# Substitutions in a nanobody designed against ClpS

Target, the ATP-dependent Clp protease adaptor ClpS from Saprospiraceae: MSTFSFSSYESEEVLLDETTTIDQQELIVYNDDHNTFEWVINCFVDVLRHTQEQAEQLSYMIHFTGKASVKIGSYIMLKPFKEALTDKGLSVVIS

Starting nanobody, 121 residues: QVQLVESGGGLVQAGGSLRLSCAASGYTSSIKAMGWFRQAPGKEREGVAAMIFSINVALYADSVKGRFTISRDKGKNTVYLQMDSLKPEDTATYYCAAATRPSYSRGKDQWGQGTQVTVSS

Backbone model:
């Protein structure tokens, strides 16, 4: 019953349930040299409504791999999230 | 301060296996996660696998998922990287790193000196 297999927050299986393949983009956060883990985790909880555990996992993934996708959706849906995270000092792109 | 010592590298034929270890010593209570990076000549250093101690979760790069397994030795702050089904593309210097909070910066991690892994075809 273990579920330790996920390498990112939103798996490909989740994508197939709710969305078409049209306009699927990723909100990608890059590691940086000026934030703390606590700040990054709190940003993910506050802005993206991740659980504490999800935010912690993503923050370490970004730290060790350099980047991670933290949300998937259309550009219009992602843009306010990108802007909010950027305003909080994170390095964020939509791709 | 934390010191990290990698071991277990070497030469192996494609399809073979190696097990790397990284032993941490010194102020080890500060370590919150440990992981492995690799760097091949002419390439940037890339993350391979990590273990987050607080939630006991392993993370893997897509290129190694299913082939590499990170594990932790209880009470010793030692992590292992079991590398199976090795490919020539896995040839690199492998570095252990330890993340201590609060800093999110990789530049603040403690790093080992590296161990060479060479996979011949």
């Amino acid at each position: 019953m273990s579920t330790f297999s996920f390498s990112s927050y939103e798996s490909e299986e989740v994508l197939l349930d709710e969305t078409t393949t049209i306009d699927q983009q990723e909100l990608i956060v890059y590691n940086d040299d000026h934030n703390t883990f606590e700040w990054v985790i709190n940003c993910f909880v506050d802005v993206l409504r991740h659980t504490q555990e999800q935010a912690e996992q993503l923050s370490y993934m970004i730290h060790f791999t350099g980047k991670a996708s933290v949300k998937i959706g259309s550009y219009i849906m992602l843009k306010p999230f990108k802007e909010a995270l950027t305003d909080k000092g994170l390095s964020v792109v939509i791709s | 301060q934390v010191q990290l010592v990698e071991s277990g590298g070497g030469l192996v034929q494609a399809g073979g296996s190696l097990r790397l270890s990284c032993a941490a010593s010194g102020y080890t209570s500060s370590i919150k996660a440990m992981g492995w990076f690799r760097q091949a000549p002419g390439k940037e250093r890339e993350g391979v696998a990590a273990m987050i101690f607080s939630i006991n979760v392993a993370l893997y790069a897509d290129s190694v998922k299913g082939r590499f397994t990170i594990s932790r030795d209880k009470g010793k702050n030692t992590v292992y990287l079991q590398m199976d089904s090795l490919k020539p593309e896995d040839t690199a210097t492998y570095y252990c790193a330890a993340a201590t909070r609060p800093s999110y910066s990789r530049g603040k991690d403690q790093w080992g000196q590296g161990t060479q892994v060479t996979v011949s075809s």

The site on ClpS combines loop residues N31, D32, D33, N35 and T36 with helical residues F37, V40 and much of the stretch from E53 to T65. The nanobody's CDR2 lies along target E53 to M61, its CDR1 and framework help cover target F64, and its CDR3 reaches between the loop and the helices.

All structures and binding outcomes here come from prediction, and none has been measured. Numbering is sequential along each chain and follows no antibody scheme. Substitutions are always in the nanobody, and each design is compared with the baseline, the best design so far.

## Design 1: Y104M

Y104 in CDR3 sits in a pocket formed by target N31, D32, N35, T36, F37, V40, S59 and I62. With methionine there, the design ranks far better and becomes the baseline.

M104 keeps the backbone hydrogen bonds to target N35 and H63, adds one to N31, and trades side-chain contact with N31 and D32 for H63. A flexible, nonpolar chain probably fits among target F37, V40 and I62 more easily than a rigid ring.

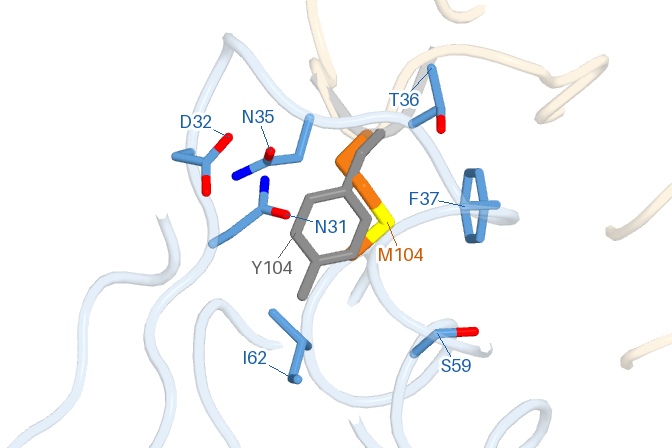
Y104M near target N31, F37 and I62, with the old side chain gray, the new one orange and target residues blue. Here and below, any dashes link polar atoms that lie close in one sampled model; a bond that most other predictions lack is treated as absent in the text.

## Design 2: I52V and S105D

I52 in CDR2 touches target Q57 and Y60, while S105 in CDR3 hydrogen-bonds to target D33. The pair is predicted to bind more tightly, and both substitutions enter the baseline.

V52 retains only target Y60, and D105 touches target D33 without the hydrogen bond. Nanobody I55 gains target E56, while R101 and P102 loosen against target F37 and T36, respectively. These contacts do not explain the gain, especially as neighboring aspartates should repel.

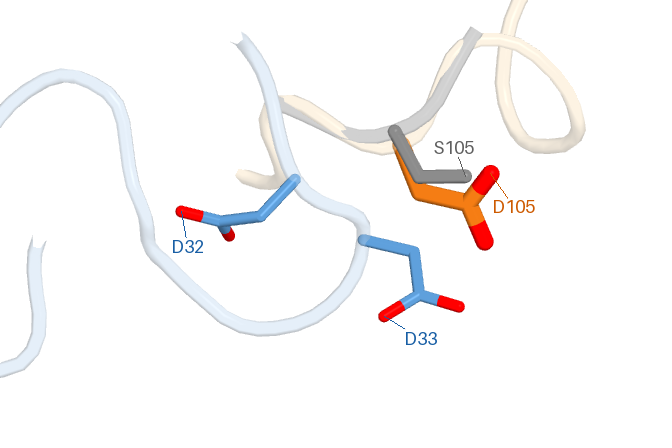
S105D beside target D32 and D33.

## Design 3: S103K

S103 in CDR3 only grazes target D33, N35, T36, F37 and H63. Lysine leaves the ranking about the same and is not kept.

K103 is similarly peripheral, forming no salt bridge with target D33. Nanobody M104 and R106 each lose a hydrogen bond to target H63, at no evident cost.

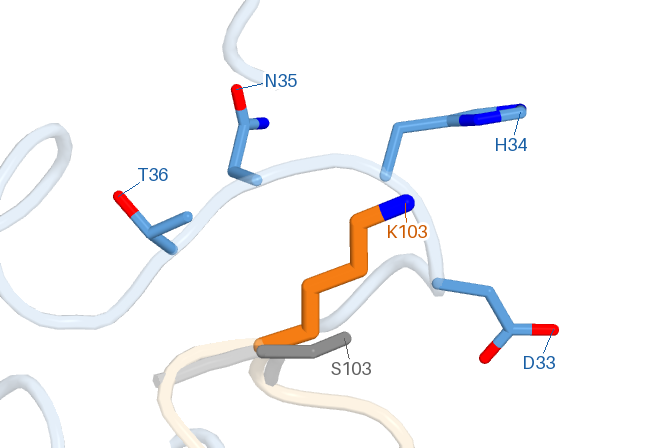
S103K near target D33, H34, N35 and T36.

## Design 4: M104Y and R106K

M104 fills the pocket, and R106 in CDR3 rests against target H63 while hydrogen-bonding to the backbone of H63 and F64. This design comes out far behind in the prediction and is dropped.

Y104 reoccupies the pocket and hydrogen-bonds to the backbone of target S59, while K106 makes only glancing contact with target N31 and H63. The returning ring is a likely cause, given design 1, though the lysine may contribute.

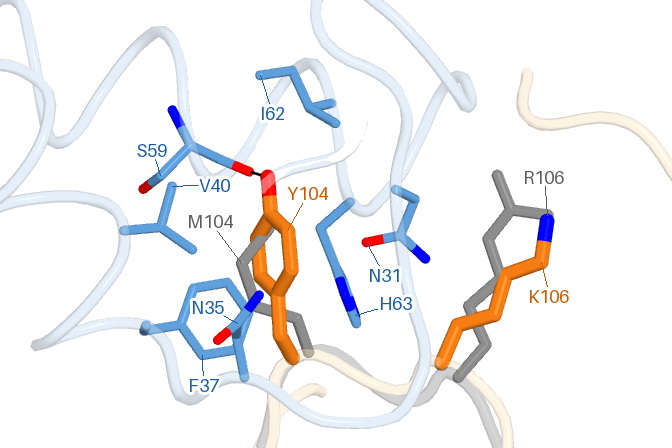
M104Y and R106K with target N31, F37, V40, I62 and H63.

## Design 5: R106L

R106, with its hydrogen bonds to target H63 and F64, now changes alone. Leucine is predicted to be harmless, but offers no gain, so arginine stays.

L106 loses those bonds yet still lies against target H63. Covering the histidine may matter more than bonding to the nearby backbone.

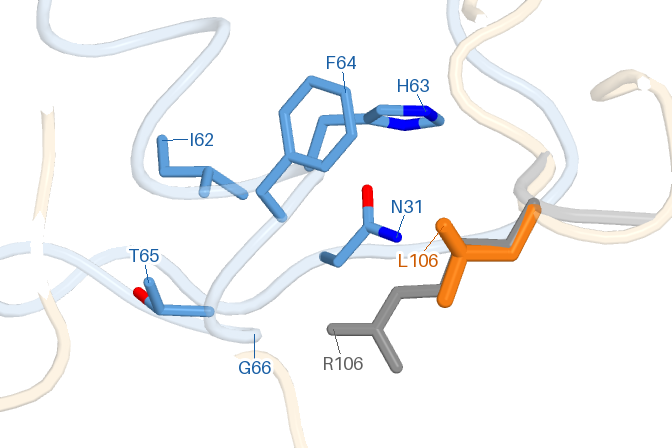
R106L beside target I62, H63 and F64.

## Design 6: A33V and G35K

In CDR1, A33 touches target Y60 and F64, and G35 scarcely reaches F64. The design is expected to be a weaker binder and is set aside.

V33 loses target F64. K35 contacts that ring and hydrogen-bonds to target H63, while nanobody R106 loses its bond to the H63 backbone. Crowding or a partly buried charge could be responsible, but the substitutions cannot be separated.

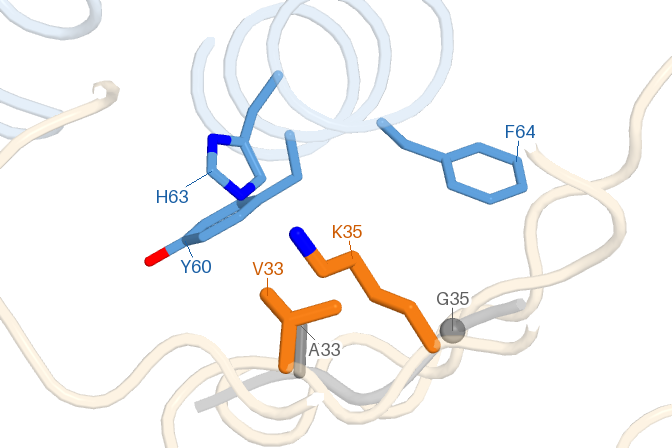
A33V and G35K facing target Y60, H63 and F64.

## Design 7: K32V and A33V

K32 in CDR1 leans on target Y60, and A33 meets both Y60 and F64. The double valine ranks far worse and is discarded.

The prediction finds no reliable binding arrangement, so there are no new contacts to interpret. A33V has now appeared in two losing designs, which casts suspicion on it without isolating it.

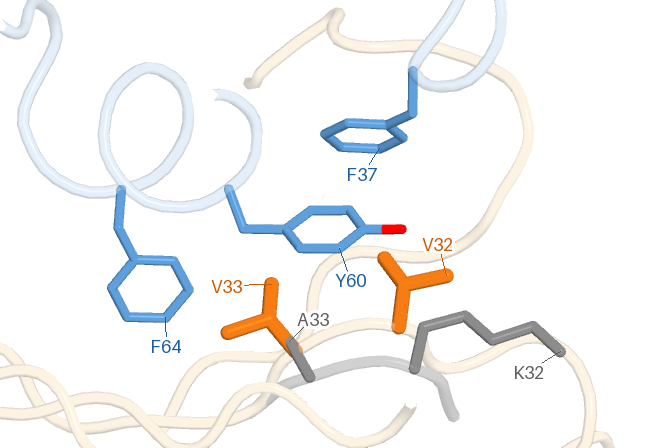
K32V and A33V with target F37, Y60 and F64.

## Design 8: M104Y

M104, seated among target F37, V40 and I62, reverts to tyrosine on its own. Binding is predicted to be weaker, so methionine remains.

Y104 reaches much the same residues and again hydrogen-bonds to the backbone of target S59. Fit apparently outweighs that polar contact. The loss is smaller than in design 4, suggesting that R106K added to the damage there.

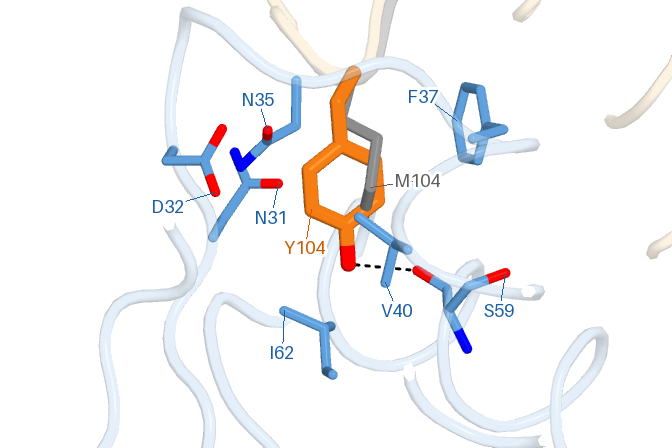
M104Y among target N31, F37, V40, S59 and I62.

## Design 9: G35R and V52I

G35 lies at the edge of target F64, and V52 touches target Y60. Together the substitutions are predicted to be very harmful, and neither is kept.

R35 contacts target F64 and I52 regains Q57, but the nanobody shifts. Its framework F37 loses target F64, and its L59 loses target Y60. As in design 6, a long, charged side chain at 35 may be disrupting the fit.

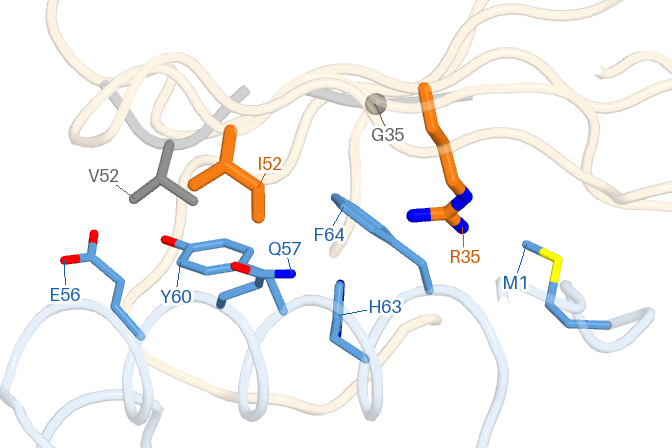
G35R and V52I near target Q57, Y60, H63 and F64.

## Design 10: A99D

A99 in CDR3 makes only faint contact with target Y60, H63 and F64. Aspartate ranks worse, leaving the baseline unchanged.

D99 touches target F37 and hydrogen-bonds to Y60, and nanobody R101 gains contacts that include a salt bridge with target E56. Stripping water from a carboxylate among aromatic rings probably costs more than these interactions return.

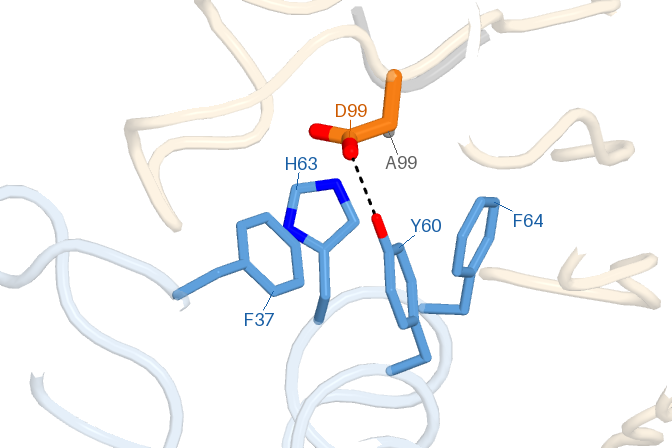
A99D among target F37, Y60, H63 and F64.

## Design 11: S103P

S103 skims the target loop around D33 and N35, just ahead of the nanobody's pocket residue. With proline, the design is expected to be a much weaker binder and is rejected.

P103 remains peripheral, and nanobody M104 loses its packing against target N35. Lysine caused that same loss harmlessly, so the likelier problem is a restricted backbone directly after nanobody P102.

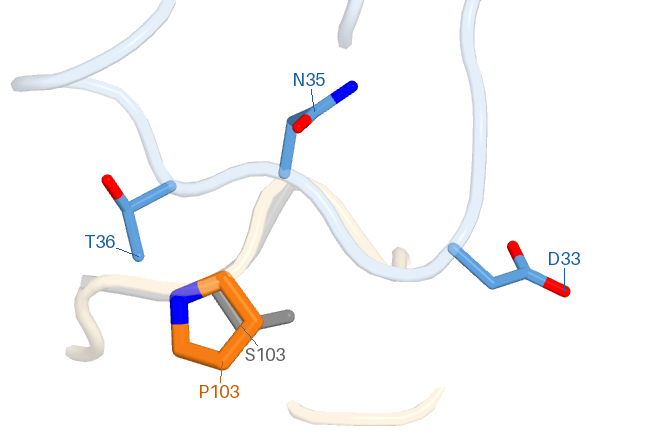
S103P beside target D33, N35 and T36.

## Design 12: A99V and R101S

A99 falls just short of target Y60, H63 and F64, and R101 in CDR3 merely brushes target F37. The design comes out ahead in the prediction and becomes the baseline.

V99 nestles against target F37, Y60 and F64, while S101 stays marginal. Nanobody framework G47 gains a backbone hydrogen bond with target F64. Nonpolar filling of this aromatic hollow is a plausible reason, although removing the arginine may also help.

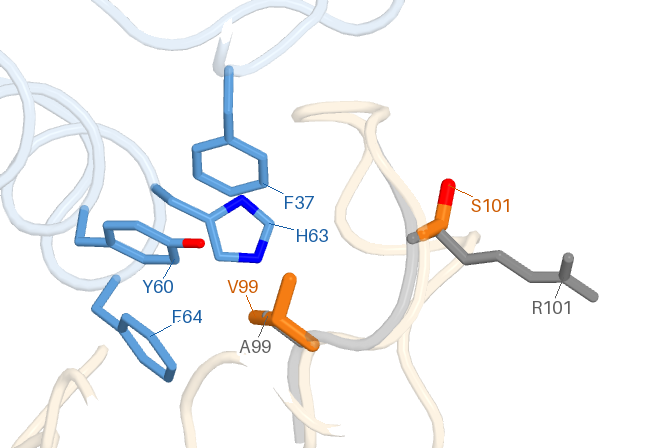
A99V and R101S with target F37, Y60, H63 and F64.

## Design 13: M34I and L59V

M34 in CDR1 hardly meets target F64, whereas L59 in CDR2 spans target Q57, Y60 and M61. Predicted binding is about unchanged, and the baseline stands.

I34 remains marginal and V59 keeps only target M61, while nanobody K32 gains target Y60. The leucine's full reach seems dispensable in this combination.

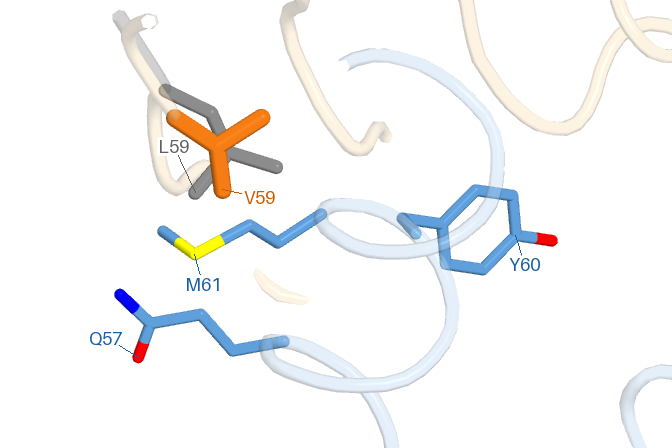
L59V beside target Q57, Y60 and M61.

## Design 14: G35T

G35, at the fringe of target F64, becomes threonine. The design ranks level with the baseline and is not adopted.

T35 also makes little contact. Target F64 gains nanobody L59 but loses A33 and V99. A small, neutral residue appears acceptable here.

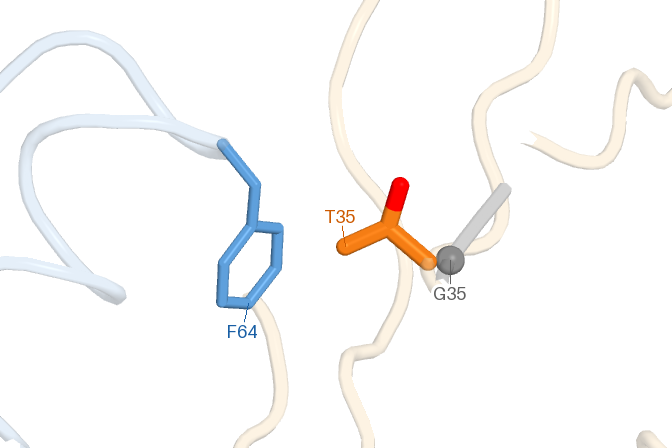
G35T near target F64.

## Design 15: M104H

M104 holds the pocket through its side chain and its backbone bonds to target N31, N35 and H63. Histidine is predicted to bind far more weakly and is dropped.

H104 touches only target T36, and those backbone bonds are gone. A polar ring seems poorly suited to the pocket's nonpolar walls.

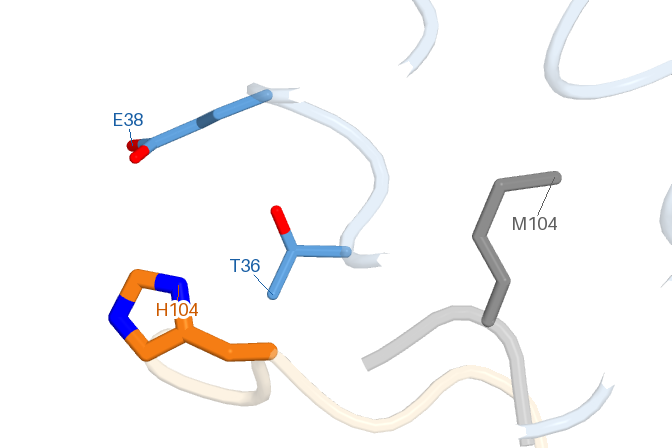
M104H near target T36 and E38, with the old binder laid onto the new pose.

## Design 16: A50G and V99Y

A50 in CDR2 rests on target F64, and V99 sits among target F37, Y60 and F64. The pair ranks far worse and goes no further.

G50 has little contact left, and Y99 keeps target F37 and Y60 but loses F64. Both changes uncover that ring, so the missing methyl group, the bulky tyrosine or both could be responsible.

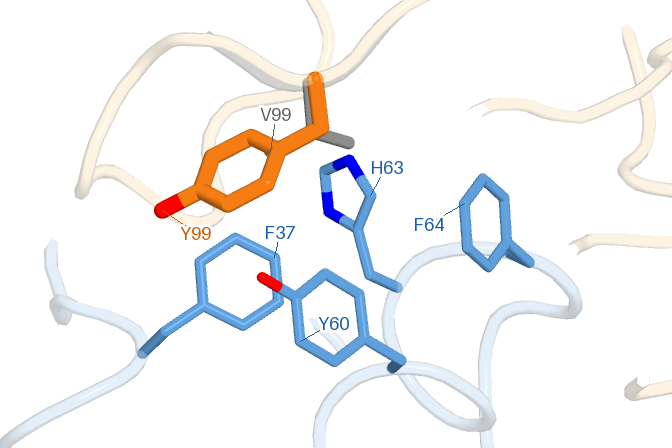
V99Y among target F37, Y60, H63 and F64.

## Design 17: M34R and D109N

M34 has only passing contact with target F64, and D109 in CDR3 hydrogen-bonds to target H63. The prediction shows little difference, so neither substitution is carried forward.

R34 stays marginal and N109 preserves the hydrogen bond, which apparently needs no negative charge.

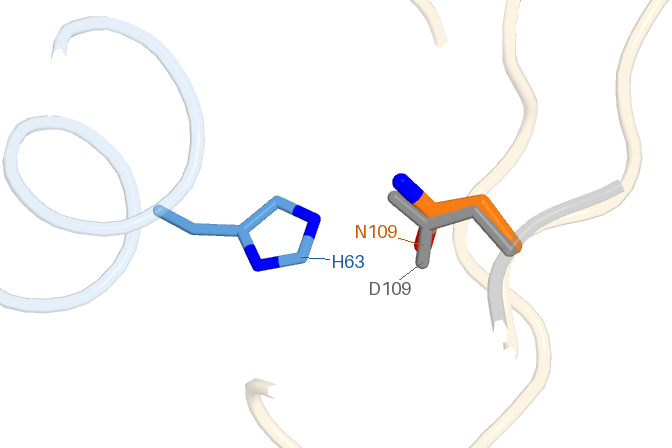
D109N beside target H63.

## Design 18: V52I

V52, against target Y60, returns to isoleucine alone. The ranking holds steady, and valine is retained.

I52 adds target E56 and Q57, while nanobody I55 loses Q57. This tolerance points toward G35R as the trouble in design 9 and S105D as the benefit in design 2, although the baseline has since changed.

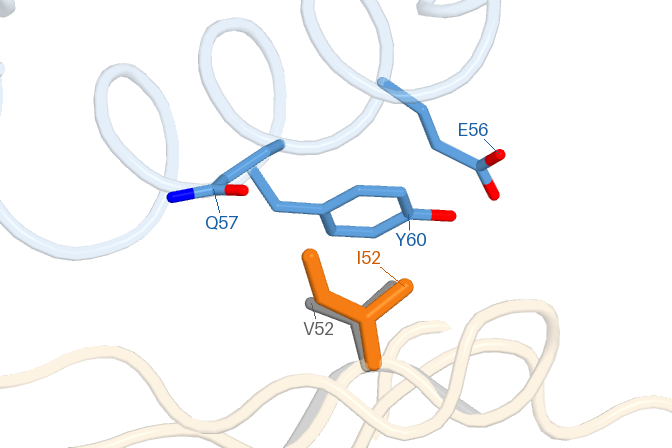
V52I near target E56, Q57 and Y60.

## Design 19: A50V

A50 touches target F64 from the CDR2 side. Valine is predicted to be neutral and is not kept.

V50 maintains that contact while nanobody A33 loses it, so the added bulk seems only to redistribute packing around the ring.

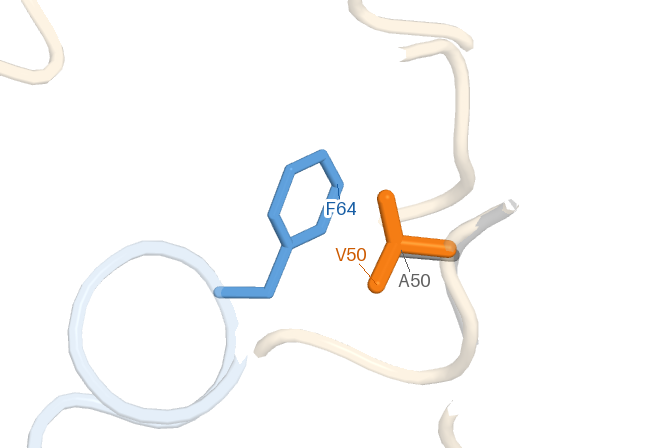
A50V against target F64.

## The resulting nanobody

Design 12 is the best overall, carrying I52V, A99V, R101S, Y104M and S105D. It ranks far better than the start, and its interface is predicted with confidence.

Final sequence: QVQLVESGGGLVQAGGSLRLSCAASGYTSSIKAMGWFRQAPGKEREGVAAMVFSINVALYADSVKGRFTISRDKGKNTVYLQMDSLKPEDTATYYCAAVTSPSMDRGKDQWGQGTQVTVSS

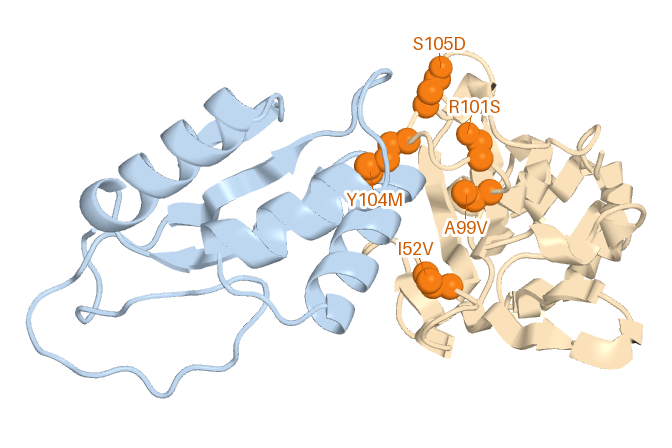
The final complex, with the target pale blue, the nanobody pale orange and side chains that differ from the start as orange spheres.

## What the predictions favor against ClpS

The clearest preference is at nanobody position 104, in the pocket lined by target F37, V40 and I62. The predictions favor flexible, nonpolar methionine over tyrosine or histidine, with its backbone bonded to target N31, N35 and H63.

The aromatic patch of target F37, Y60 and F64 appears to suit compact, nonpolar partners: valine at nanobody 99, alanine at 33, alanine or valine at 50, and valine or isoleucine at 52. Position 35 accepts glycine or threonine. Target H63 is served by arginine or leucine at nanobody 106 and a hydrogen-bonding residue at 109.

The predictions argue against aspartate at 99 and proline at 103. With less certainty, because they were tried only in pairs, they also disfavor valine at 33, long positive side chains at 35, glycine at 50, tyrosine at 99 and lysine at 106. Added hydrogen bonds and salt bridges do not appear to compensate for a poor fit in these nonpolar regions.